# Reshaping a minibinder for a bacterial MPN domain-containing protein

The target is a bacterial MPN domain-containing protein.

Target sequence: MDTANALIERQIISIGTLNASLVHPREVFEPAIALRAAGIIAAHNHPSGNVEPSQDDLAITKRLAEAGKIMGIGLTDHVILGKNEFLSFKNKGLI

Starting binder sequence: MALSEEELERKAYELIREIVKRYGPYLEDGEILFIFVDREYEDENGNRIRLRRYIIAHAGIFPEDAYLNLDTGKISFDEEELSQ

Predicted complex (target, then binder):
Amino acid sequence: MDTANALIERQIISIGTLNASLVHPREVFEPAIALRAAGIIAAHNHPSGNVEPSQDDLAITKRLAEAGKIMGIGLTDHVILGKNEFLSFKNKGLI
Amino acid sequence: MALSEEELERKAYELIREIVKRYGPYLEDGEILFIFVDREYEDENGNRIRLRRYIIAHAGIFPEDAYLNLDTGKISFDEEELSQ
Repeated sequence: MDTANALIERQIISIGTLNASLVHPREVFEPAIALRAAGIIAAHNHPSGNVEPSQDDLAITKRLAEAGKIMGIGLTDHVILGKNEFLSFKNKGLI
Repeated sequence: MALSEEELERKAYELIREIVKRYGPYLEDGEILFIFVDREYEDENGNRIRLRRYIIAHAGIFPEDAYLNLDTGKISFDEEELSQ
């Protein structure tokens, strides 16, 4: 019982290769719902080290924020990590 | 008050930065999802403990839990360190 329960929780947490599927609301919110999350924070880096949001970053952030409002599990921030800096979407008013 | 909320946000960003330092060399696509759950419980001394558990949903790597005490602002990767 405990072993089977622990295995299920680990599978939920470790779902997925998070490339394109991380940006899909289903893949993001499935584990958040299962864990009864209070919220989520998305983070990523650009290989260039540049923290400027791409158009895809902006669109993904908007989509996740909208889904979070419906689910009651808010996207509280999206952070782009650079070499010596980071950009917070919340601090920039982008969410 | 507002200061407490701002301090919690700064601690959350410190935690995110620390996790990226630990796993940054292994991040090929560079995407990390933090799922957080708030919990309240009593420790063995009867003190109420308020924790925010950050669950790191990162592709290809086993998740690691991180904790923020919502009353003190202490962060740790070991829940037992925050029960005081």

All structures and binding effects here are computed predictions, not measurements.

## Binder loops and the entry to the first strand

Binder D29, in the first helix, only grazes target N45. What does the replacement D29N do to predicted affinity?

It leaves it about the same, so the starting design remains the incumbent, the design on which the next round builds. N29 brushes target A20 and N45, and the charge probably matters little at so marginal a contact.

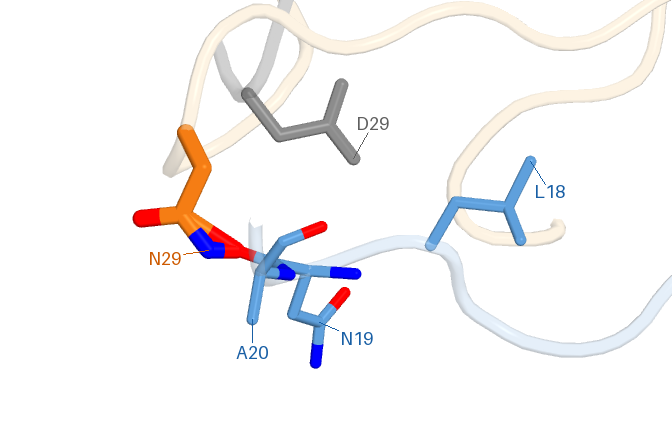
D29N beside target L18, N19 and A20, with the old side chain gray, the new one orange and target residues blue. Throughout, dashed lines are the polar contacts of just the one model drawn; a bond that most other predictions lack is treated as absent in the text.

Binder P63 lies in a loop with no lasting target contact. Is P63E likely to strengthen binding?

No, it is predicted to be roughly neutral and is not kept. E63 finds no steady partner either, which may explain why. Elsewhere, binder F62 meets target I12, while binder G30 loses its backbone hydrogen bond with target N45.

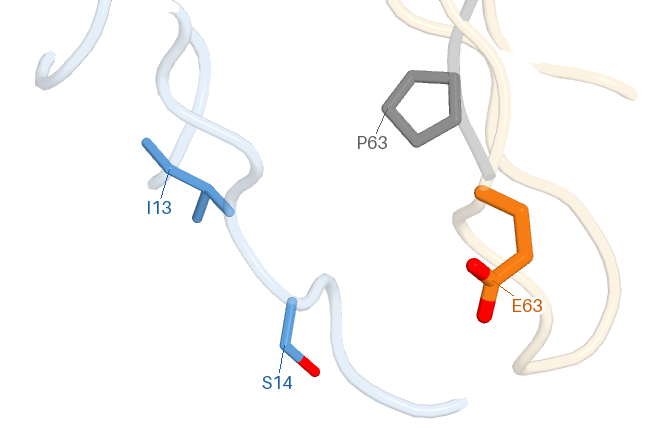
P63E with target I13 and S14.

Binder L33, in the first strand, rests against target V28 and I40. Where does L33P belong: stronger binder, weaker binder or no change?

Weaker binder, by prediction, and the variant cannot be placed reliably on the target. Proline lacks an amide hydrogen and fits strands poorly, so it may distort the stretch where binder I32 and F34 pair with the target's backbone.

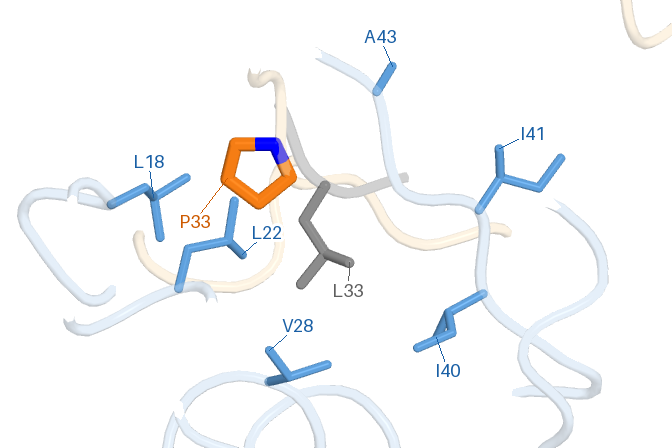
L33P laid onto the earlier design's pose, near target V28, I40, I41 and A43.

Binder E31, in the loop before that strand, lies against target H44. Would E31P count as an affinity-maturing replacement?

Yes, predicted affinity rises greatly, and this design becomes the incumbent. The binder shifts, setting its P31 against target V23 and giving up the backbone bond between binder G30 and target N45. Proline may stiffen the approach to the strand, and it removes a charge from partly hydrophobic surroundings.

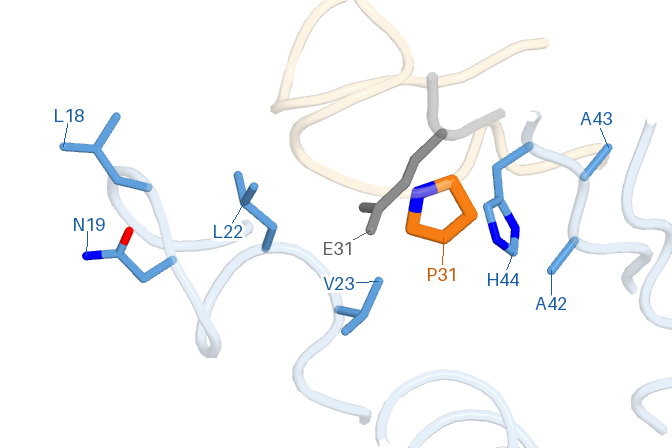
E31P among target L22, V23, A43 and H44.

## Along the first strand

In the new incumbent, binder L33 contacts target V28 and A42. What does L33I do to affinity?

It reduces predicted affinity. I33 keeps both partners and adds target V23. As the pose shifts, binder P31, I35 and H58 gain contacts with target H44, A37 and L22 respectively, while binder I55 leaves target L35. These contacts do not readily explain the decline, though branching close to the backbone may fit less well here.

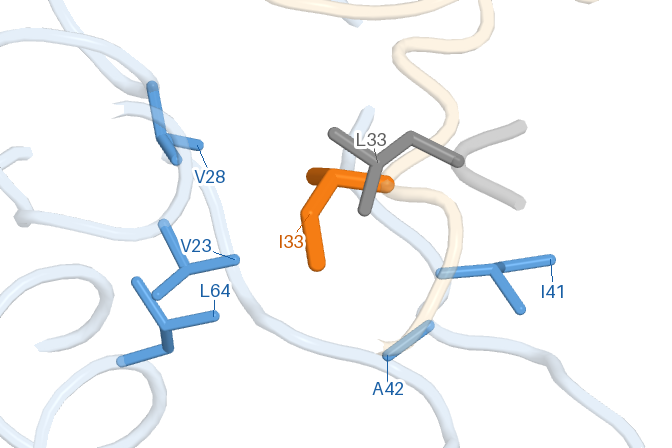
L33I with target V23, V28 and A42.

Binder F36 forms backbone hydrogen bonds with target A38 and G39, and nestles against both, along with I40, I41 and T76. Is F36A likely to strengthen binding?

No, it is expected to weaken it. The backbone bonds survive, but the residue's packing disappears, and the shifted binder brings its P31 against target A42. A methyl group is probably too small to cover this largely nonpolar patch.

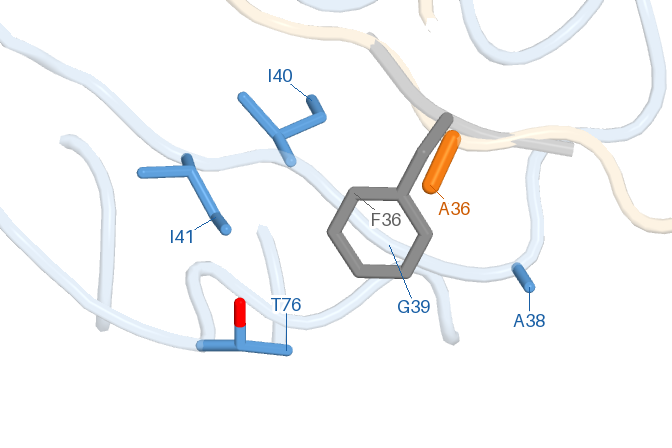
F36A with target A38, G39, I40, I41 and T76.

F36W puts a larger ring where binder F36 covers that same patch. Does it make a stronger binder, a weaker binder or no change?

Essentially no change is predicted, so phenylalanine stays. In a shifted pose, W36 retains the bonds and packing with target A38 and G39 but loses I40, I41 and T76. Binder F34 also stops packing against target I41. Aromatic bulk may matter more than the exact partners.

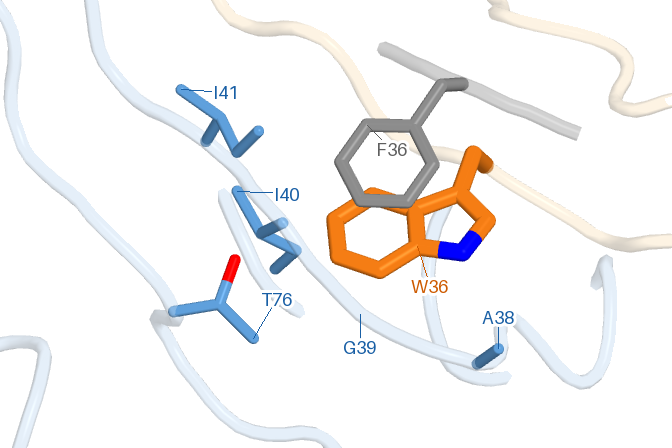
F36W with target A38, G39, I40, I41 and T76.

Farther along the strand, binder D38 makes only glancing contact with target A38. Would D38W mature affinity?

No, it severely erodes predicted affinity, even though W38 gains a backbone bond with target A38 and lies against A38 through I41. The binder moves: its I32 loses the backbone bond with target A43, and its P31 and L33 leave target V23 and V28, while new contacts form at target N45 and P47. Tryptophan may compete for the patch that binder F36 occupies, pulling the strand out of alignment.

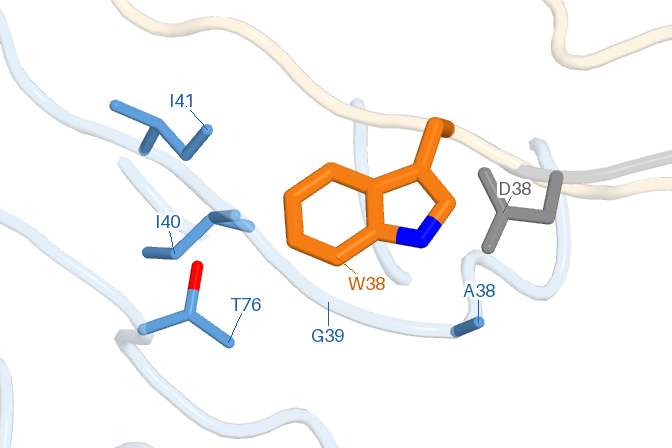
D38W near target A38, G39, I40 and I41, with the old binder laid onto the new pose.

Back at binder F36, the ring spans target A38 through I41 and T76. How does F36V affect affinity?

It lowers it in the prediction. V36 keeps the backbone bonds but packs against only target G39 and I41. The pose shifts, binder P31 trades target V23 for A42, and binder R17 bonds to the backbone of target G82 and E85. Taken with alanine and tryptophan, this suggests that the position needs a large side chain, probably an aromatic one.

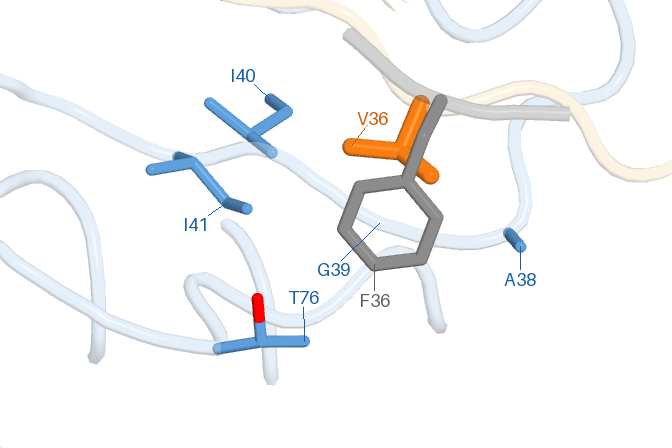
F36V with target G39, I40, I41 and T76.

## Around target I41 and A43

Binder Y54, in the second strand, just skims target I41. Is Y54N likely to tighten binding?

No, predicted binding is much weaker, and no dependable arrangement of the complex emerges. So faint a contact hardly explains the loss. The ring may support the binder's own fold in a way that small, polar asparagine cannot.

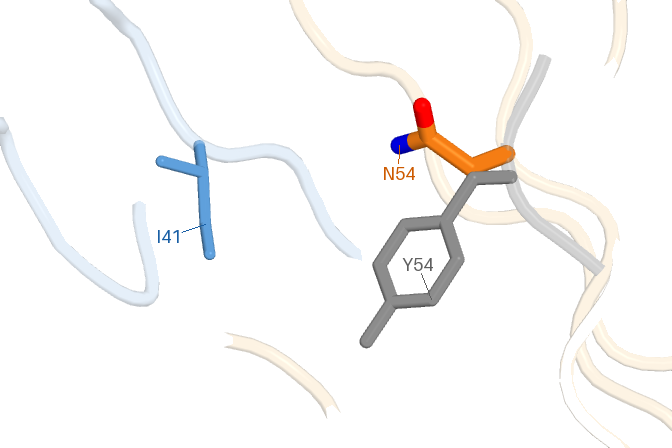
Y54N beside target I41.

Binder I32 opens the first strand and shares a backbone hydrogen bond with target A43. Which bin fits I32D: stronger, weaker or unchanged?

A far weaker binder is predicted. D32 keeps the bond, and the shifted pose even brings binder I35 against target I40 and binder D38 against target A38. The likely cost lies in aspartate itself, which favors strands poorly and puts a charge near a nonpolar surface.

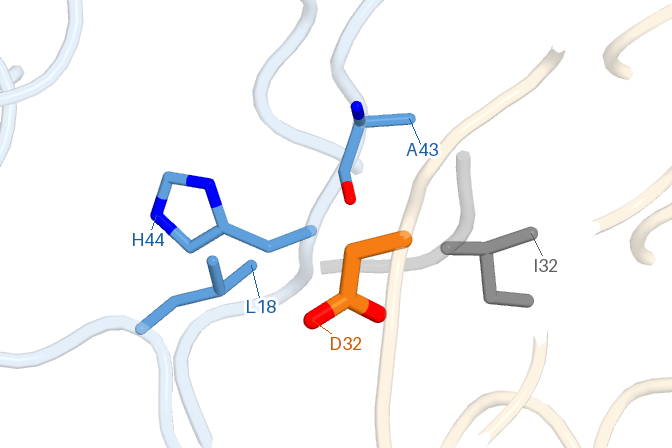
I32D with target L18, A43 and H44.

Binder F34, in mid-strand, pairs with the backbone of target I41 and leans on I41 and A43. Would F34I be considered affinity-maturing?

Yes, modelled affinity improves, and F34I joins E31P in the incumbent. I34 keeps its bond and packing with target I41 but lets go of A43. As the binder resettles, its P31 leaves target V23, and its Y13 exchanges a hydrogen bond to target D77 for one to N91, leaving V79 to rest on S88 and N91. A compact, strand-favoring side chain may let the binder seat better.

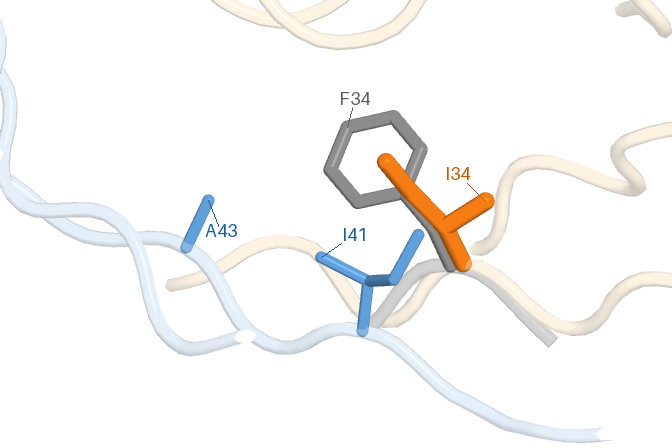
F34I with target I41 and A43.

Binder I32 still holds target A43 through its backbone alone. What does I32L do to affinity?

It raises predicted affinity and is carried into the incumbent. L32 preserves the hydrogen bond and adds packing against target A43. Leucine branches farther from the backbone, which may let it reach the surface that binder F34 used to cover.

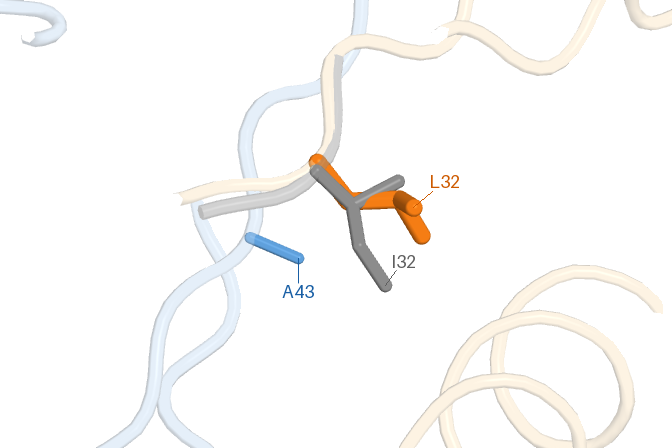
I32L beside target A43.

## The second strand and the entry loop

Binder R53, in the second strand, forms a salt bridge with target E9. Is R53A likely to strengthen binding?

No, it is predicted to weaken it sharply. A53 has no stable target contact, and in the altered pose binder Y13 loses target N91 while binder P31 loses target L22. A new salt bridge from the binder's own E9 to target K90 does not compensate. The original charge pair probably helps hold the binder in position.

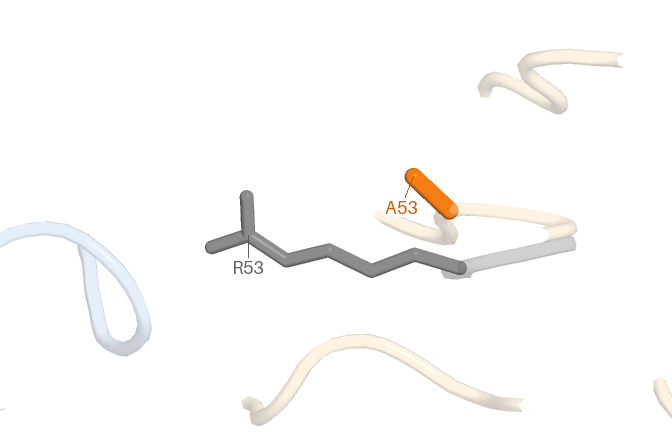
R53A with the old binder laid onto the new pose and no target residue near enough to draw.

In the incumbent, binder P31 sits against target L22. Does P31D sort as stronger, weaker or unchanged?

Much weaker, by prediction, although D31 touches target L18, N19, L22 and H44. Wider contact may not repay the cost of partly burying a charge and loosening the loop. That reading also fits proline's earlier advantage over glutamate.

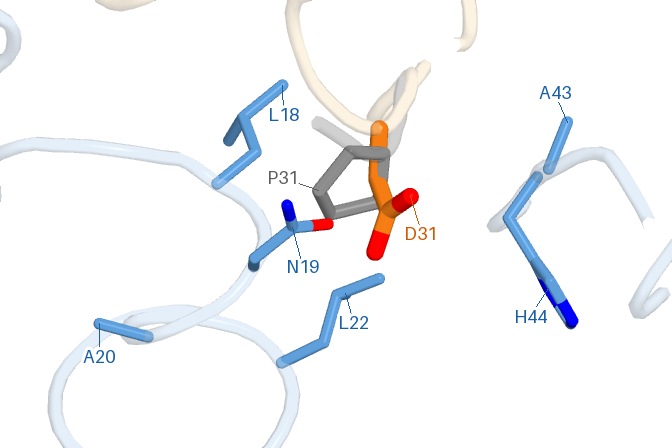
P31D among target L18, N19, L22 and H44.

Binder Y54 now presses against target I41. Would Y54F, which removes only the hydroxyl, mature affinity?

No, computed affinity falls. F54 has no consistent target contact. Binder Y13 leaves target S88 and N91 to bond with D77, and binder E9 pairs with target K90. Since asparagine also fares poorly, the ring and hydroxyl may both be needed to position this residue.

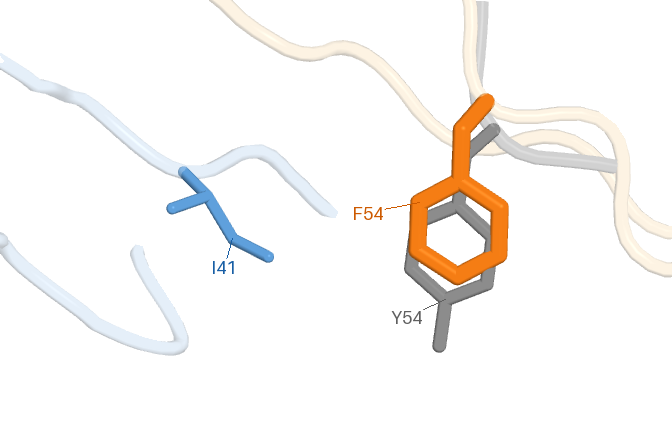
Y54F beside target I41.

## The whole interface

The best design carries E31P, I32L and F34I. It is predicted to bind far better than the starting design, and its interface is modelled with confidence.

Final binder sequence: MALSEEELERKAYELIREIVKRYGPYLEDGPLLIIFVDREYEDENGNRIRLRRYIIAHAGIFPEDAYLNLDTGKISFDEEELSQ

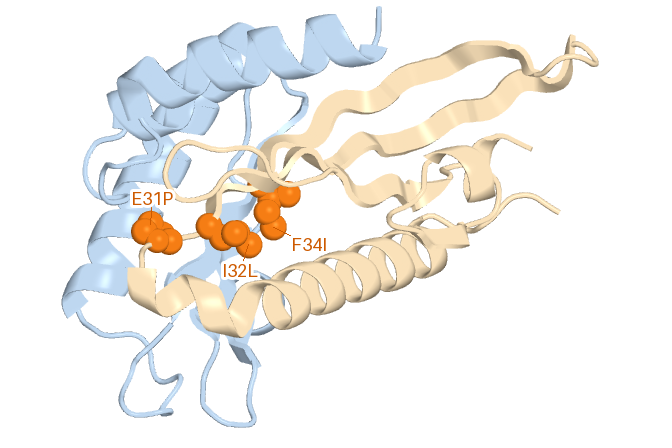
The final complex, with the target pale blue, the binder pale orange and side chains that differ from the start as orange spheres.

The predictions favor a binder strand whose positions 32, 34 and 36 pair with the target's backbone at A43, I41 and A38/G39. Its preferred side chains are hydrophobic: leucine at 32 and 33, isoleucine at 34 and a large aromatic at 36, with proline at 31 leading in. Beside it, they favor binder R53 for the salt bridge to target E9 and binder Y54 against target I41. The binder's helix adds contacts through Y13, I16, R17, V20 and L27, though no round tests replacements there.

The predictions disfavor acidic residues at binder positions 31 and 32, proline or isoleucine at 33, small side chains at 36, tryptophan at 38, and the loss of R53 or Y54. Extra contacts alone are a poor guide, since several variants gain them and are still predicted to bind more weakly.